# Designing a minibinder against a HEPN domain-containing protein from Segatella

Let us begin with an arginine. It stands on a helix of our target, a HEPN domain-containing protein from Segatella, and brings a positive charge to a surface rich in alanines, leucines and tyrosines. Every structure and binding effect here is a computed estimate that experiments would have to confirm.

Here is the target, possibly one domain of the full protein: MKNGYVETAANRLYYAAYYAVSALLISYKYEASTHNGVIQMFGKVFLRNNIIDKKYGKTFNQLFSLRLTGDYEDRHILDMETEVLPLVEPAKELIDLVSEMAKKQLKELTL

And here is the starting minibinder, 81 residues long: MTREEIFREDPRVYEELLREFRRRARERRGPAEEVSVAFALADARVRLLLVEMELEGASDEEVRAVLKAHRAGFARVLRRL

In silico complex, binder last:
Amino acid sequence: MKNGYVETAANRLYYAAYYAVSALLISYKYEASTHNGVIQMFGKVFLRNNIIDKKYGKTFNQLFSLRLTGDYEDRHILDMETEVLPLVEPAKELIDLVSEMAKKQLKELTL
Amino acid sequence: MTREEIFREDPRVYEELLREFRRRARERRGPAEEVSVAFALADARVRLLLVEMELEGASDEEVRAVLKAHRAGFARVLRRL
């Protein structure tokens, strides 16, 4: 696996979760325009109120940290097997949950 | 949800929501949130698919082809709004 390929996968994994969480926030008519804003609003609305299990907040924060490592100019070389792969299934679970919630909420918004 | 189910559901759901948004925009009904949610969810699913393809050893060219096709589809629909 190429180093640039691993960092690309890490970025894609984070952004997959980021856009899914963003869709959930939009469907509930919340506004957040920065990465930290999305993380903070997700925690405030869904995690603090126990609507979504806090383990999903941990997953989202781990993905955010993985993106920061991959995006910094001081190039930390990510290891696919130990740093990216263990987050794939947790990320899929987070994405599935928030996507289904967003779709359900979206149907309520439309009538 | 399996990878195959995600593929089938994502394009169909996206197209249905976008068709509805375009209808409502012509009639000046409803908020733009429906389209924003649909785009965000479709983008999320494509990115997850690309990760899975990379994990299974897909070439850079195969990944770029999927991403290009996905973006072309979005652009075609957006031009009609």
């Amino acid at each position: 696996m190429k180093n640039g390929y691993v960092e690309t996968a890490a970025n894609r994994l984070y952004y997959a979760a980021y856009y899914a969480v963003s869709a959930l926030l939009i469907s509930y008519k919340y506004e957040a325009s920065t990465h930290n804003g999305v993380i903070q609003m997700f925690g405030k609305v869904f995690l603090r109120n126990n609507i979504i299990d806090k383990k999903y907040g941990k997953t989202f924060n781990q993905l955010f940290s993985l993106r920061l490592t991959g995006d910094y100019e001081d190039r930390h070389i990510l290891d696919m097997e130990t740093e990216v792969l263990p987050l794939v299934e947790p990320a899929k679970e987070l994405i599935d949950l928030v996507s289904e919630m967003a779709k359900k909420q979206l149907k309520e918004l439309t009538l | 949800m399996t990878r195959e189910e995600i593929f089938r559901e994502d394009p169909r759901v996206y197209e249905e929501l976008l068709r509805e948004f375009r209808r409502r925009a012509r009639e000046r009904r409803g908020p733009a949130e429906e389209v924003s949610v649909a785009f965000a969810l479709a983008d999320a699913r494509v990115r997850l698919l690309l990760v899975e393809m990379e994990l299974e050893g897909a070439s850079d060219e195969e990944v770029r082809a999927v991403l290009k096709a996905h973006r072309a589809g979005f652009a075609r629909v957006l031009r009609r709004l």

That arginine is the target's R12. The binder laid its third helix across the site, with E54 pairing with R12 at one end and V37 touching the target's I26, S27 and L106 near the other. Edits always refer to the binder, and each mutant was compared with the parent sequence, meaning the best design up to then.

## E34D and A44M

The first mutant, E34D with A44M, was predicted to be harmless. On helix 3, D34 still touched the target's L106. M44 kept the target's A16 but traded Y19 and A20 for I95, and the binder shifted, perhaps to accommodate the long, flexible side chain. The parent sequence stayed.

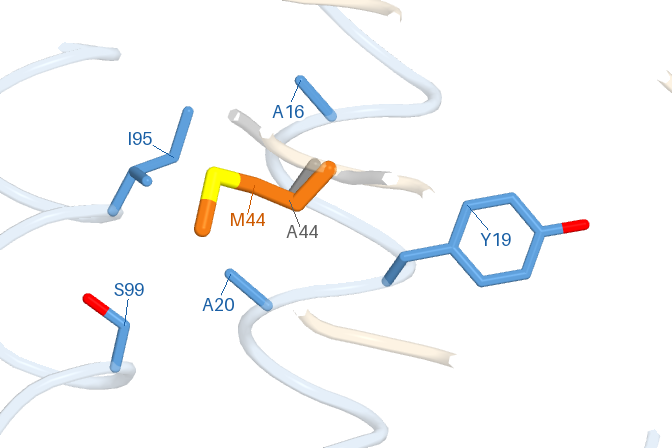
A44M beside target A16, Y19, A20 and I95, with the old side chain gray, the new one orange and the target's residues blue. These views use one predicted model apiece and draw its polar contacts as dashes; the text follows the consensus of the predictions, so the two can differ.

## E9Q and L41F

With E9Q and L41F, the predicted effect was negative. The model could no longer place the binder reliably. E9, on helix 1, had made no lasting target contact, whereas L41 had nestled against the target's A23, S99 and K103. A rigid ring may fit badly there, though E9Q could have contributed. Neither edit was kept.

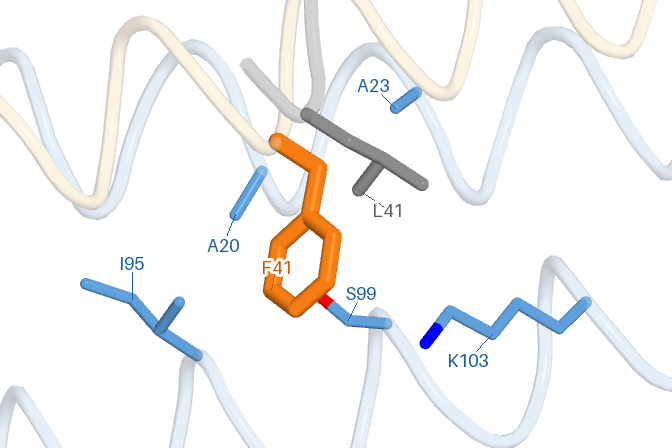
L41F with target A23, S99 and K103.

## R47A and L67E

R47A with L67E made the modelled interaction stronger. R47 had stretched along the target's R12, Y15, A16 and Y19; alanine touched only A16. On helix 4, L67 had merely grazed R12, and glutamate now formed a salt bridge with it. Removing a nearby positive charge and adding a negative one plausibly suited that arginine, although we cannot divide the credit. Both edits entered the parent sequence.

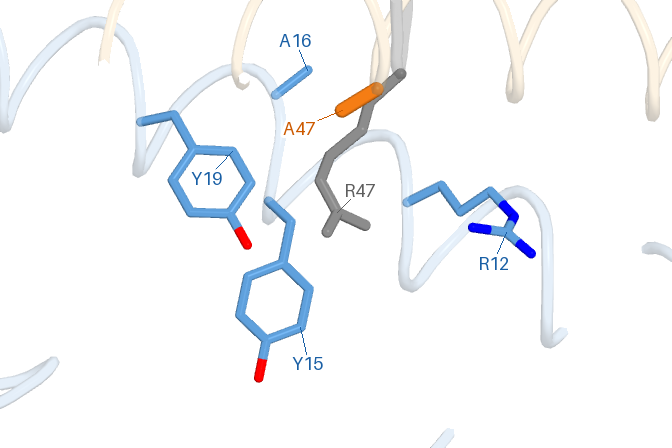
R47A facing target R12, Y15, A16 and Y19.

## A44L and E52M

The mutant carrying A44L and E52M was far less likely to bind, by the model, and was dropped. No dependable binding arrangement emerged. A44 had sat against the target's Y19 and A20, where a branched side chain might crowd, and methionine could not replace the salt bridge from E52 to the target's K92.

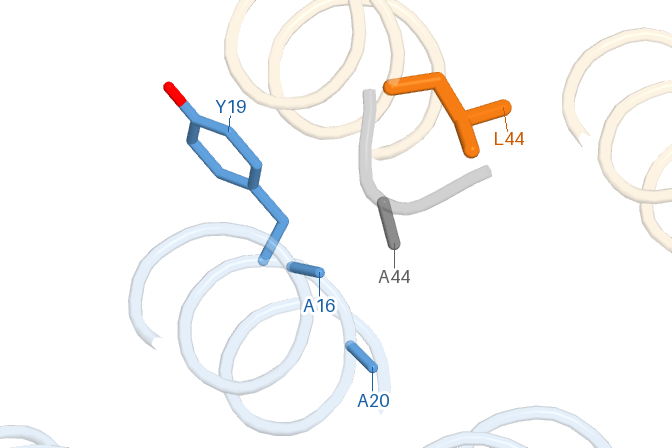
A44L laid onto the earlier design's pose, beside target A16, Y19 and A20.

## R24F and A47P

R24F and A47P together were computed to be highly unfavorable, so the parent sequence stood. The binder's placement became uncertain. R24, on helix 2, had only brushed the target's L106 and K107, while A47 rested on A16. Proline lacks the backbone hydrogen a helix needs, so I suspect a distorted helix 3.

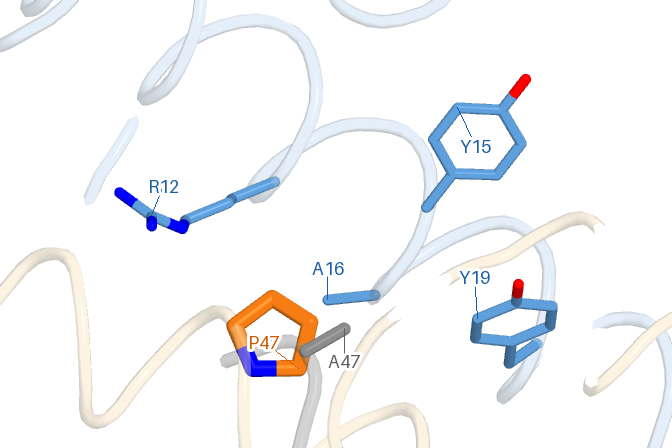
A47P near target R12, Y15, A16 and Y19.

## A44I and L55F

For A44I with L55F, the predicted effect was strongly negative, and both were discarded. We have no trustworthy complex to inspect. Isoleucine added bulk close to the backbone opposite the target's Y19 and A20, and phenylalanine enlarged the residue lying against M80 and L85. Either might have crowded the interface.

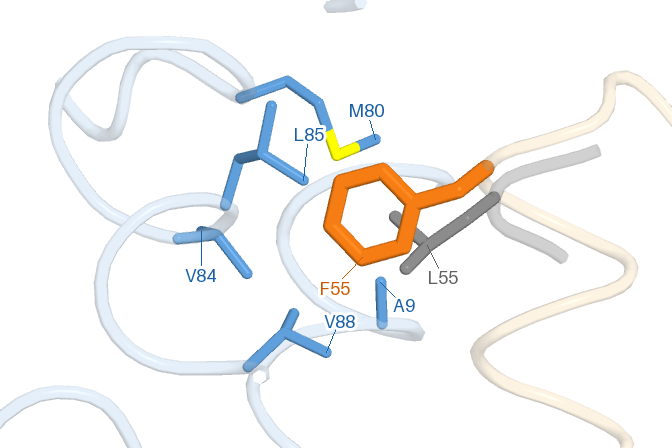
L55F with target M80, V84, L85 and V88.

## E52W and G57D

E52W combined with G57D was predicted to be harmful and was set aside. The model found no convincing fit. Tryptophan removed the charge that had paired with the target's K92. G57 had no persistent target contact, but its loop may need glycine's flexibility.

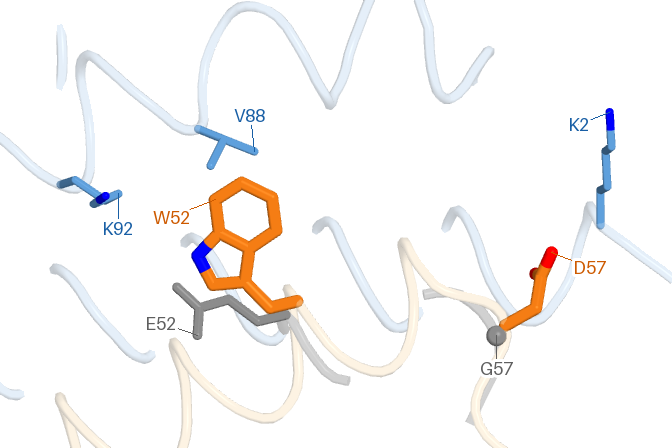
E52W and G57D with target K2, V88 and K92.

## L50E

L50E alone left the modelled interaction about as strong as before. Leucine had leaned on the target's R12; glutamate did too, adding a salt bridge as the binder shifted. With the binder's E54 and E67 already paired to that arginine, another acid perhaps had little to offer. The parent sequence kept its leucine.

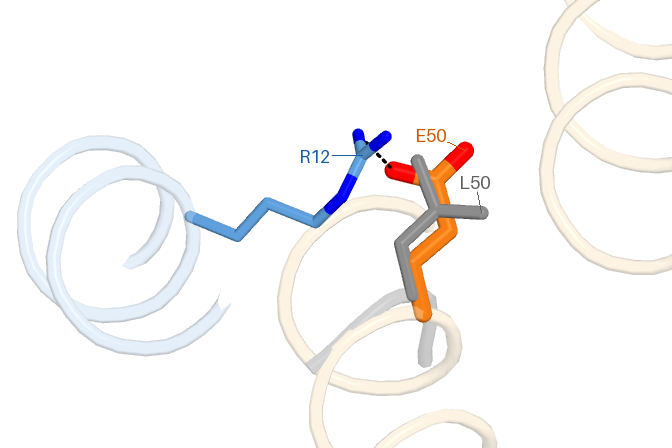
L50E next to target R12.

## S36F and G57W

The modelled interaction got weaker with S36F and G57W, and neither was retained. S36, on helix 3, had touched the target's I26, but the mutant had no well-defined placement. An aromatic ring might be unsuitable there, or losing the loop glycine might again have mattered.

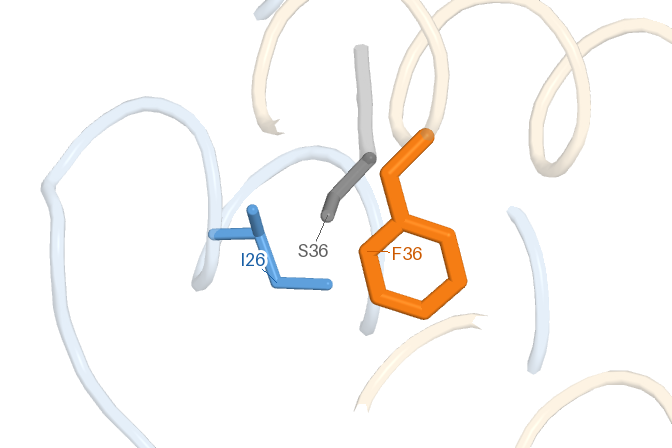
S36F beside target I26.

## L41R and E54K

L41R with E54K was predicted to be very harmful, leaving the parent sequence unchanged. The model lost confidence in the complex. E54 had touched the target's T8, hydrogen-bonded to the backbone of A9 and paired with R12. Lysine would face a like charge there, as would R41 near the target's K103, so repulsion is a reasonable guess.

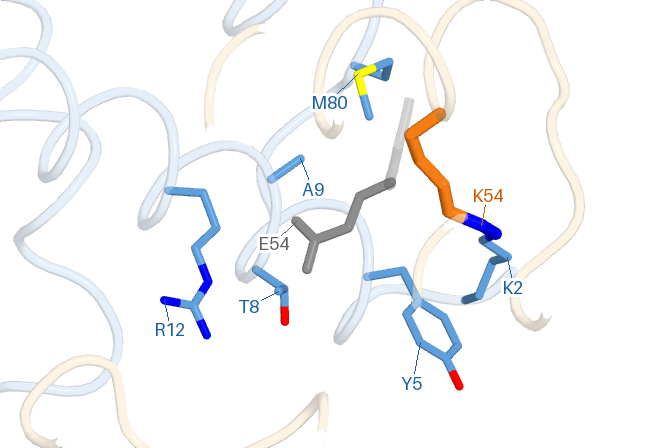
E54K among target T8, A9 and R12.

## E34S and L55M

The predicted effect of E34S with L55M was neutral, and they were not carried forward. Serine still reached the target's L106. Methionine kept L85 and exchanged M80 for V88 as the binder moved, suggesting that another flexible, nonpolar side chain could serve here.

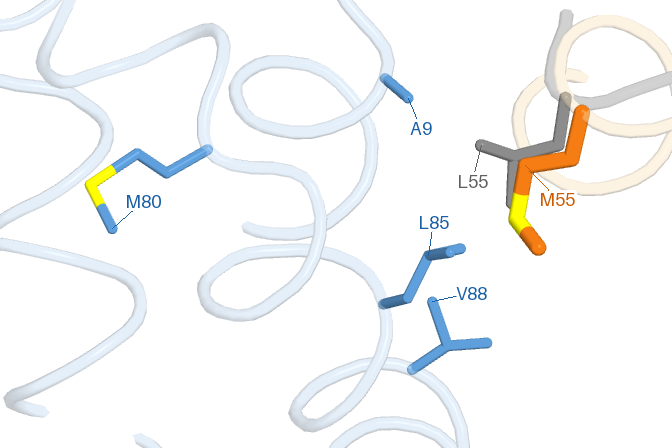
L55M with target M80, L85 and V88.

## V51F

V51F was computed to be favorable. Valine, on helix 3, had touched the target's R12 and L13. Phenylalanine gave up R12, kept L13 and reached A9, V84 and V88, apparently filling a hydrophobic hollow between target helices. This gain belonged to a single edit, which joined the parent sequence.

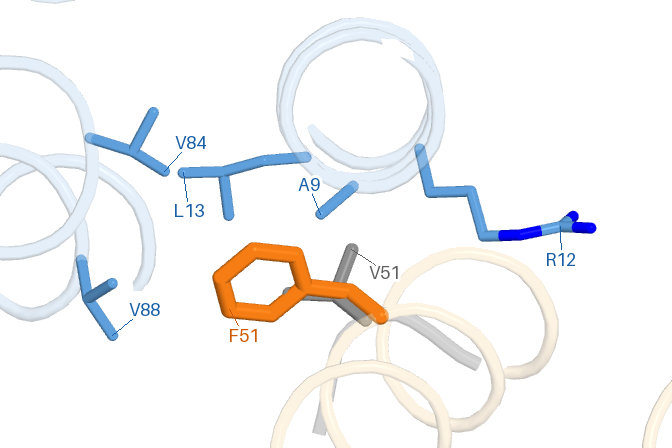
V51F among target A9, L13, V84 and V88.

## L41T

L41T made the binder less likely to bind, by the model. Where leucine had contacted the target's A23, S99 and K103, the shorter, more polar threonine scarcely reached A23. A new salt bridge from the binder's R45 to the target's D96 apparently did not compensate, and leucine stayed.

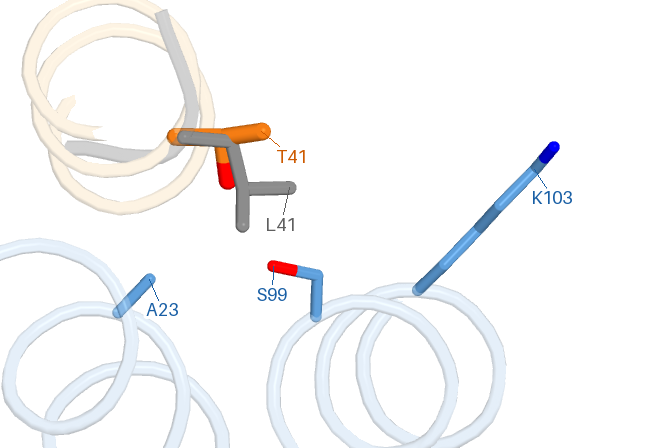
L41T opposite target A23, S99 and K103.

## S36R and F74Q

S36R with F74Q was predicted to be helpful, and this mutant became the parent sequence. Arginine preserved serine's contact with the target's I26 and added a salt bridge to E31, in a target loop, while the binder shifted. Position 74, on helix 4, had no consistent target contact before or after. The bridge is an attractive explanation, but F74Q may have acted indirectly.

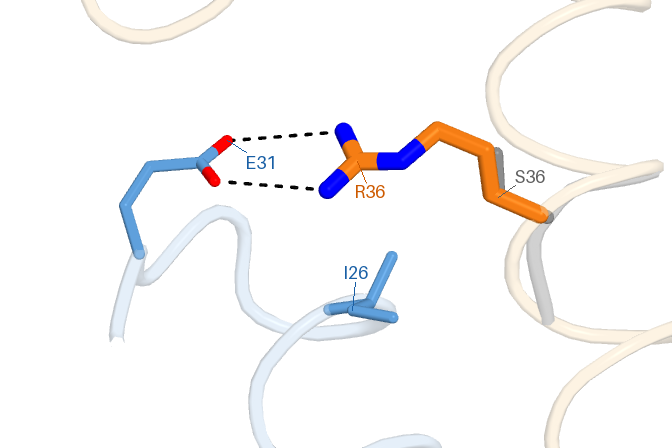
S36R with target I26 and E31.

## L55E

L55E on its own weakened the modelled interaction and was not kept. Leucine's packing against the target's M80 and L85 gave way to a backbone hydrogen bond with Y5. A charged side chain was probably a poor exchange on this greasy patch.

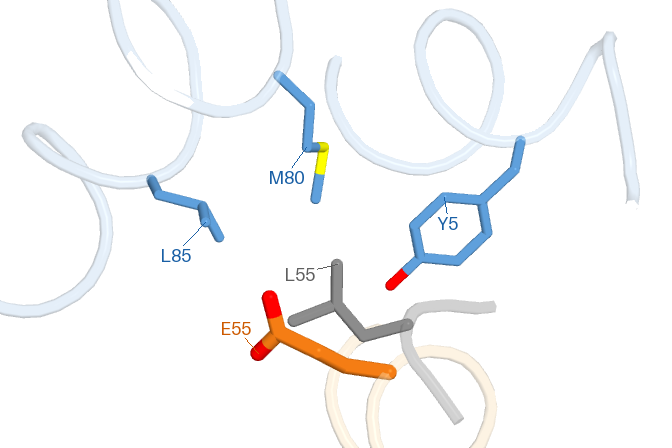
L55E near target Y5, M80 and L85.

## E34R and E52D

E34R with E52D was computed to be neither favorable nor unfavorable. R34 still touched the target's L106, hydrogen-bonded to its backbone and reached L109, while D52 maintained the bridge to K92. The binder's second helix also gained contacts, including A25 with the target's Y28. The contacts do not explain why this brought no gain, and the parent sequence remained.

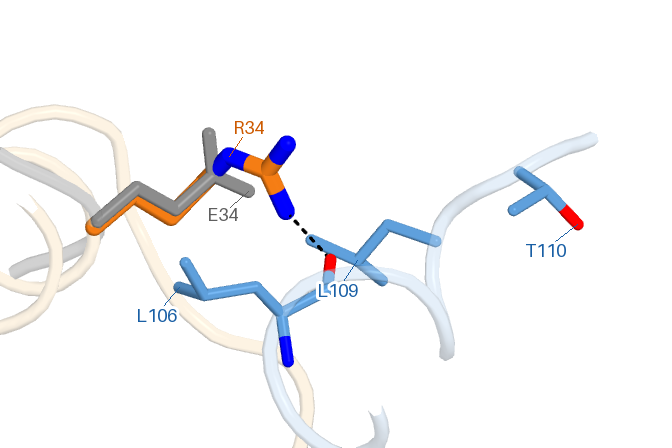
E34R beside target L106, L109 and T110.

## The final design

The best design overall carried R47A, L67E, V51F, S36R and F74Q. It was far more likely to bind than the starting design, by the model, and its interface was predicted with confidence.

Its sequence was: MTREEIFREDPRVYEELLREFRRRARERRGPAEEVRVAFALADARVALLLFEMELEGASDEEVRAVEKAHRAGQARVLRRL

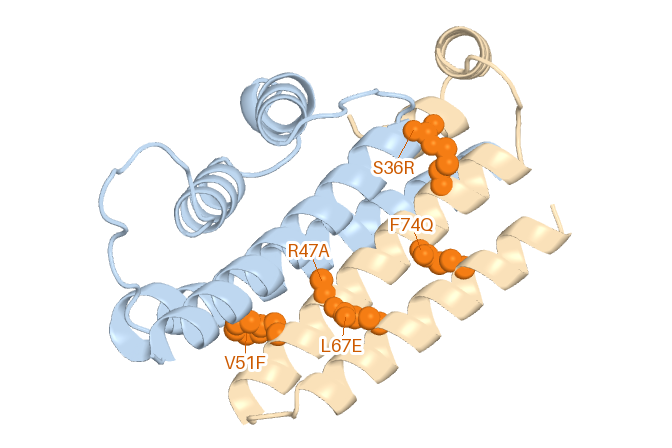
The whole final complex, with the target pale blue, the binder pale orange and side chains that differ from the start as orange spheres.

## What this target wants from a binder

So what do the predictions favor? First, a helix with well-sized nonpolar side chains: phenylalanine at binder position 51 against the target's A9, L13, V84 and V88, leucine at 41, and leucine or methionine at 55. Alanines at 44 and 47 suit the stretch facing the target's A16, Y19 and A20, although methionine was tolerated at 44 in the starting design.

Second, they favor complementary charges around that core: acids at binder positions 54 and 67 for the target's R12, an acid at 52 for K92, and arginine at 36 for E31. Position 34 accepted varied polar residues, and an extra acid at 50 brought no predicted gain.

The clearest things to avoid are threonine at 41 and glutamate at 55, each predicted to be harmful alone. Paired edits give more tentative warnings against branched residues at 44, proline at 47, aromatic rings at 41 or 55, positive charges at 41 or 54, and losing either the acid at 52 or the glycine at 57.